Student: What is the most distinctive residue at this site?

Tutor: A phenylalanine on a helix of the target, an iron-sulfur cluster assembly protein from Chloroflexota, flanked by proline-rich loops. Our binder is a helical miniprotein of 75 residues. Its complexes with the target are models, and every binding outcome is predicted from them, not measured.

Student: The target reads: MVGIEIVLKAKPTLFSKPEIMIDEKRVYDALRTVYDPEFTMDIVELNMVKRVEIEGTRVIVDLVLTTPFCPMAPFIKLKVERAIRQAIPEVTEVVTHVLDEKWDPPDVLGPMEMVYPDFVNAQPLT

The starting binder reads: PDREEFRLILDMFRAASRMADYVRARAPAAARDLDRYERRFLRVARRAERTGDDDSLLRAFVDMHRYVRRIAAQL

The predicted pose of the binder on its target:
Amino acid sequence: MVGIEIVLKAKPTLFSKPEIMIDEKRVYDALRTVYDPEFTMDIVELNMVKRVEIEGTRVIVDLVLTTPFCPMAPFIKLKVERAIRQAIPEVTEVVTHVLDEKWDPPDVLGPMEMVYPDFVNAQPLT
Amino acid sequence: PDREEFRLILDMFRAASRMADYVRARAPAAARDLDRYERRFLRVARRAERTGDDDSLLRAFVDMHRYVRRIAAQL
Repeated sequence: MVGIEIVLKAKPTLFSKPEIMIDEKRVYDALRTVYDPEFTMDIVELNMVKRVEIEGTRVIVDLVLTTPFCPMAPFIKLKVERAIRQAIPEVTEVVTHVLDEKWDPPDVLGPMEMVYPDFVNAQPLT
Repeated sequence: PDREEFRLILDMFRAASRMADYVRARAPAAARDLDRYERRFLRVARRAERTGDDDSLLRAFVDMHRYVRRIAAQL
């Protein structure tokens, strides 16, 4: 029964679980309450959240926006900060970075003309 | 009172208005509709300043922004 000996040799002796402070799941749950104004989907479902990093009570969120040169970037950043602070009172700082990367739309949206609704179906006000 | 959301929506409108000016210059047939979108936004903004209804203001901005982008993409 040598297999058990190998496992025991590699195992560290930490028997108490660390206290959960701020975890990534809580941050993603908060982010699911933030919607892009042009869609009826949250920014997590829209694949706009690229990374969440947690440094003590500081949360860092990396975003990709659905359109280049989006004038809504400051608004979305404000909504992200508010959602995280409201859901996670322990957070003392939220840093949001808008990455210079092309948005990779989720498959549920379908063809690119659906992602850019100004392509086919936009109509002027009458 | 915290009016940061209201101020940001106004900043978004100013950016979209610069794109709308570009579109007016290159697609003058769209000017009437652009003027209507901008007037509607400003009317909703005056109301939102009094009432705090920033959700309606954001919707008015999105409607204008979508139209501006649609016409700009055809140029």

Each swap is made in the best binder so far, the reference. Binder Leu58, on the third helix, rests against target Pro37 and that phenylalanine, Phe75. How does Leu58Ala affect the bound state?

Tutor: It is predicted to be greatly destabilised. The variant finds no reliable placement on the target, probably because alanine is too short to fill the space between those rings.

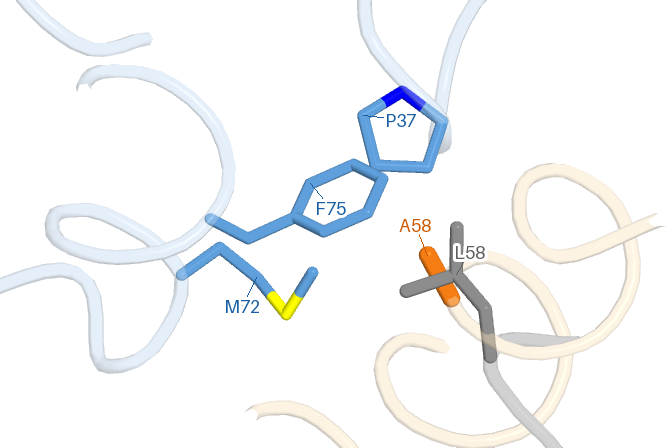
Leu58Ala near target Pro37, Met72 and Phe75, with the old side chain gray, the new one orange and target residues blue. Each close-up shows one of several predicted models, with close polar atoms joined by dashes; the discussion ignores those that don't recur across predictions.

Student: Arg70, on the same helix, touches target Asp118 and Ala122. Is Arg70Tyr expected to increase affinity?

Tutor: No real change is expected. Tyrosine meets target Asn121 instead, and binder Arg36 leaves target Thr126. These peripheral contacts seem to count for little.

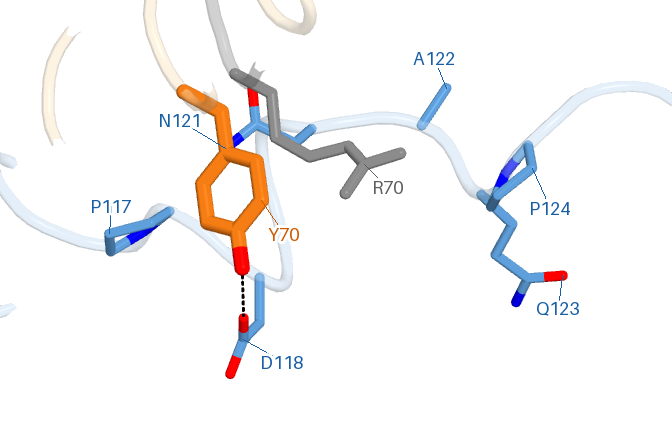
Arg70Tyr near target Asp118, Asn121 and Ala122.

Student: Asp33, on the second helix, lies against target Pro124. How would a binder carrying Asp33Glu fare?

Tutor: Likely on par with the reference. Glutamate makes no lasting contact, and binder Arg36 and Tyr37 let go of target Thr126 and Leu125. Holding the target's tail appears optional.

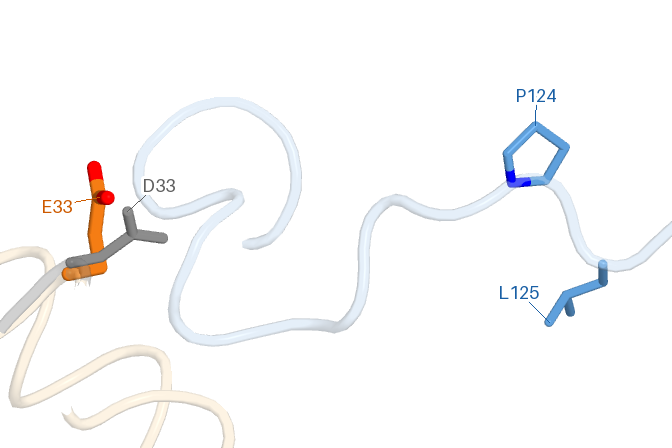
Asp33Glu near target Pro124 and Leu125.

Student: Arg59, on the third helix, only grazes target Pro37. Does Arg59Asn make the binder less effective?

Tutor: No, it is predicted to be about equally effective. Asparagine loses that faint contact, which presumably contributed little. The starting binder remains the reference.

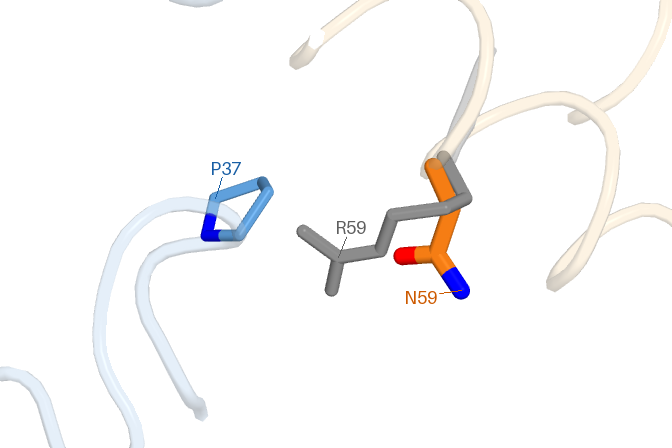
Arg59Asn near target Pro37.

Student: Ala16, on the first helix, has no consistent target partner. What does Ala16Thr do to the bound state?

Tutor: The modelled complex is stabilised, and this variant becomes the reference. Threonine brushes target Pro71, while binder Arg36 loses target Thr126. A little extra bulk may fill a gap, though so light a touch hardly explains the gain.

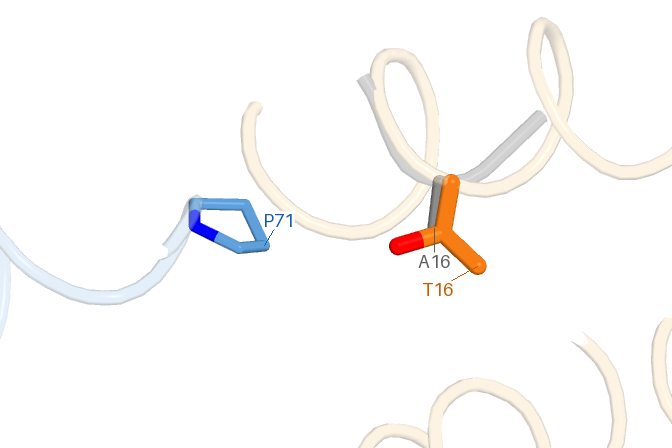
Ala16Thr near target Pro71.

Student: Arg69, on the third helix, forms a salt bridge with target Glu38. Should Arg69Tyr raise affinity?

Tutor: No, a decrease is expected. Tyrosine finds no steady partner, and binder Arg66 stops lying against Glu38 too. That acidic residue apparently prefers a positive neighbour to a neutral ring.

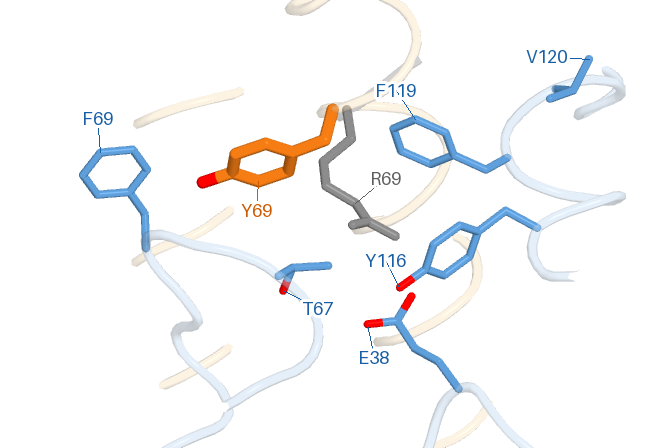
Arg69Tyr near target Glu38, Thr67 and Tyr116.

Student: Leu8, on the first helix, nestles against target Pro74, Phe75 and Leu78. How would Leu8Trp compare with the reference?

Tutor: Likely far worse, with no dependable binding position emerging. Tryptophan is hydrophobic too, but its broad, rigid rings probably cannot fit where leucine sits.

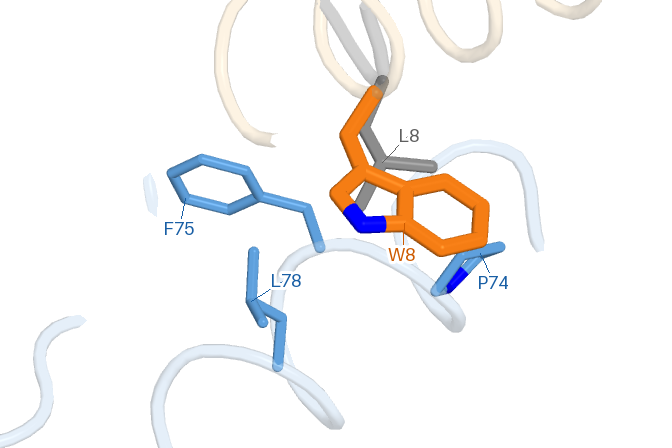
Leu8Trp near target Pro74, Phe75 and Leu78.

Student: Nearby, binder Glu5 touches target Phe75 and forms a salt bridge with Lys79. Is the binder less effective with Glu5Met?

Tutor: Yes, much less, by prediction. Methionine touches Phe75, Leu78 and Lys79, but the salt bridge disappears and binder Ile9 loses Phe75. Added nonpolar contact seems a poor substitute for pairing charges here.

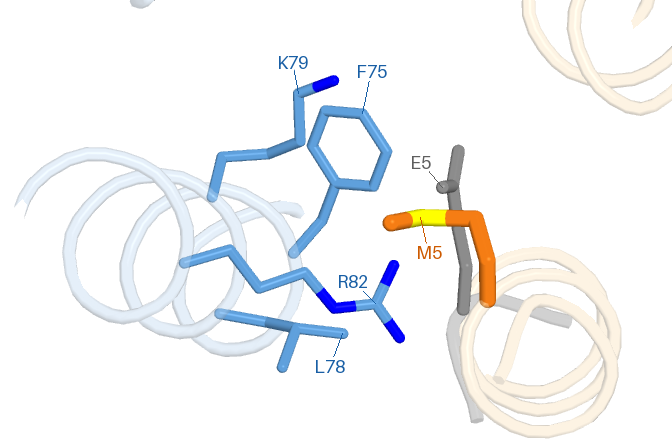
Glu5Met near target Phe75, Leu78, Lys79 and Arg82.

Student: Phe61, on the third helix, contacts target Met72. How would you characterise the impact of Phe61Trp?

Tutor: The bound state is predicted to be stabilised, so this joins Thr16 in the reference. Tryptophan covers both Met72 and Pro71, and binder Ala15 now reaches Pro71 as well. Proline rings stack well against aromatic faces, which plausibly favors the larger side chain.

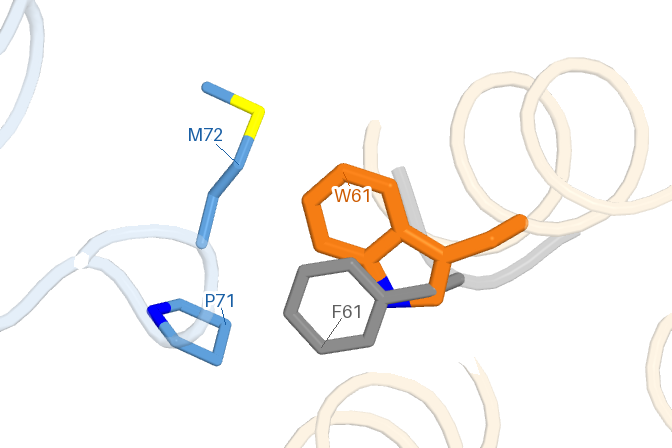
Phe61Trp near target Pro71 and Met72.

Student: Arg66, further along that helix, lies against target Glu38 and forms a salt bridge with it. Is higher affinity expected from Arg66Met?

Tutor: No, lower affinity is expected. Methionine still touches Glu38 but cannot pair with its charge. The binder shifts, and its Tyr37 picks up target Leu125, which apparently fails to make up for the lost bridge.

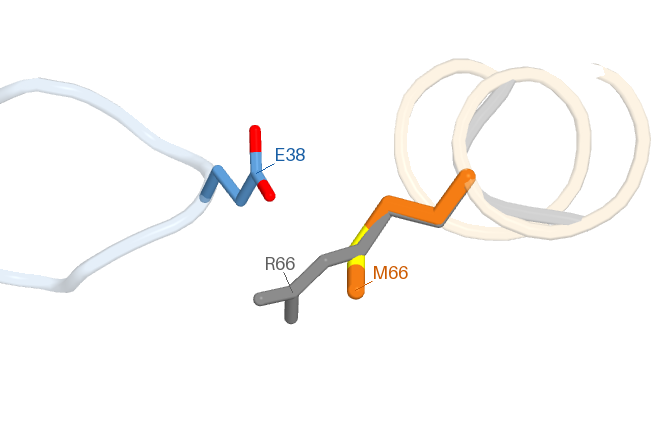
Arg66Met near target Glu38, with the old binder laid onto the new pose.

Student: Back at binder Glu5, the reference touches target Phe75 and bridges to both Lys79 and Arg82. How would Glu5Lys fare?

Tutor: Likely far worse than the reference. Lysine keeps Phe75 but loses both bridges, although binder Arg69 gains target Tyr116. Repulsion may contribute, but neutral methionine also fares badly, so the missing negative charge is the likely common cause.

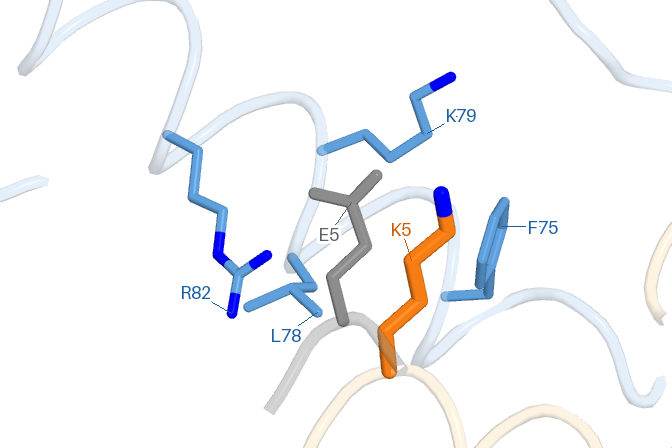
Glu5Lys near target Phe75, Lys79 and Arg82.

Student: His65, on the third helix, touches target Pro71. Does His65Trp leave the binder less effective?

Tutor: No, it is predicted to be more effective, and the reference takes on this swap. Tryptophan spans target Glu38, Thr67, Cys70 and Pro71, while binder Arg69 gains target Asp118. The wider ring system seems to cover loop surface that histidine leaves open.

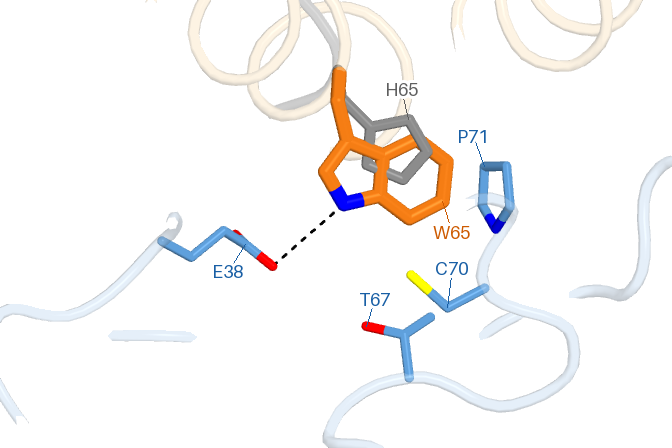
His65Trp near target Glu38, Thr67, Cys70 and Pro71.

Student: Binder Leu58 still sits against target Pro37 and Phe75. What happens to the bound state with Leu58Asn?

Tutor: It is strongly destabilised in the prediction. Asparagine loses Phe75 and scarcely reaches Pro37. Binder Trp61 picks up Pro37, but Trp65 loses target Cys70. Although close to leucine in size, a polar amide probably suits this nonpolar spot poorly.

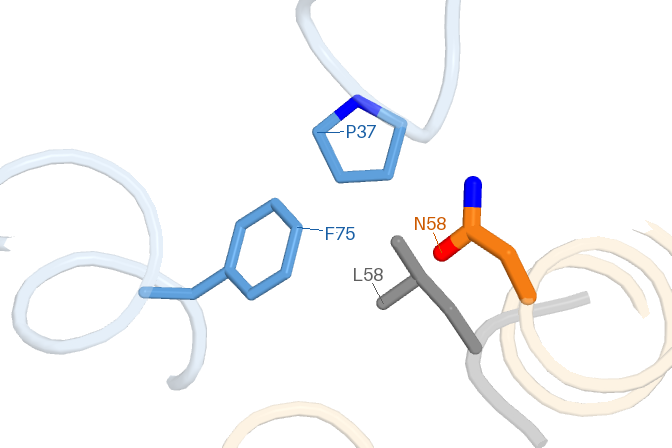
Leu58Asn near target Pro37 and Phe75.

Student: Binder Thr16 brushes target Pro71. Would you expect Thr16Leu to increase affinity?

Tutor: No, I would expect a decrease. Leucine makes no stable target contact, the binder moves, and its Arg69 slips off target Asp118. There may be room here for a little more than alanine, but not for leucine.

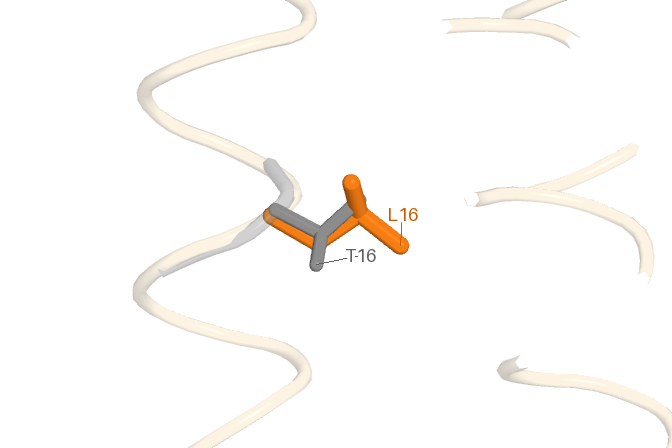
Thr16Leu, with the old binder laid onto the new pose and no target residue close enough to draw.

Student: Suppose binder Leu58, with its contacts to target Pro37 and Phe75, undergoes Leu58Tyr. How does that variant compare?

Tutor: Likely much worse than the reference. Tyrosine retains Phe75 but loses Pro37, and binder Arg69 loses its contact and salt bridge with target Asp118. Taken with alanine and asparagine, this suggests the position needs both leucine's shape and its nonpolar character.

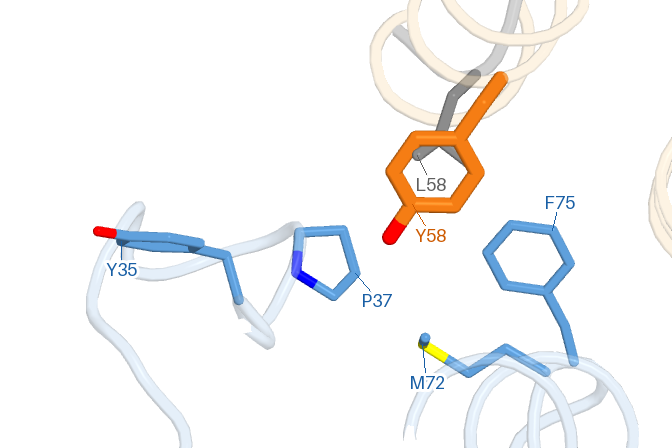
Leu58Tyr near target Tyr35, Pro37, Met72 and Phe75.

Student: Met19, on the first helix, touches target Leu125. Does Met19Phe reduce the binder's effectiveness?

Tutor: No, it is predicted to bind about as well, so the reference keeps methionine. Phenylalanine has no regular partner, the binder shifts, and its Arg69 again parts from target Asp118. Neither lost interaction seems essential.

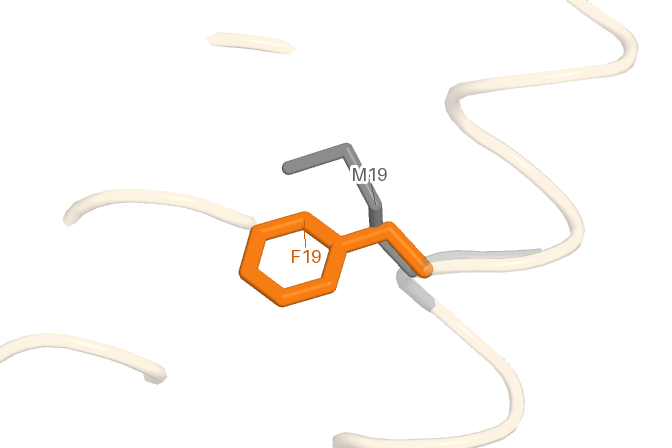
Met19Phe, with the old binder laid onto the new pose and no target residue close enough to draw.

Student: Which design is best overall?

Tutor: The one carrying Ala16Thr, Phe61Trp and His65Trp. It is predicted to bind far better than the start, with a confidently modelled interface.

Its sequence is: PDREEFRLILDMFRATSRMADYVRARAPAAARDLDRYERRFLRVARRAERTGDDDSLLRAWVDMWRYVRRIAAQL

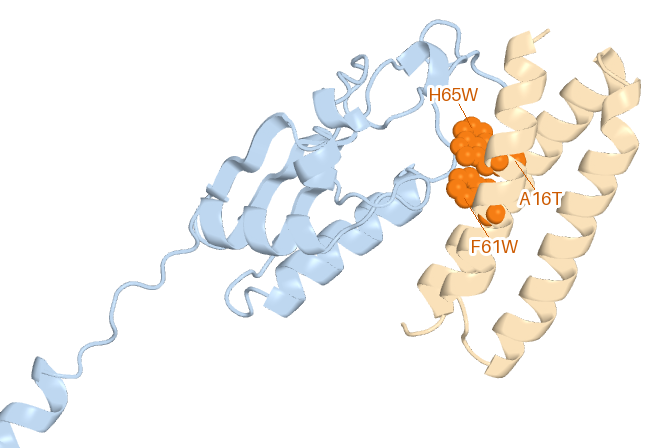
The whole final complex, with the target pale blue, the binder pale orange and side chains that differ from the start as orange spheres.

Student: So what does this target want from a binder?

Tutor: The predictions favor a closely fitted nonpolar centre with complementary charges on either side. Binder Leu8 and Leu58 flank target Phe75, supported by Ile9 and Met12. Tryptophans at binder positions 61 and 65 cover the loop around target Pro71, with a modest threonine at 16 nearby. On one side, binder Glu5 supplies negative charge toward target Lys79 and Arg82. On the other, binder Arg66 and Arg69 supply positive charge toward target Glu38. Binder positions 19, 33, 59 and 70 tolerate the swaps tried.

The models argue against removing those paired charges, putting tryptophan at 8 or leucine at 16, or making position 58 smaller, polar or aromatic.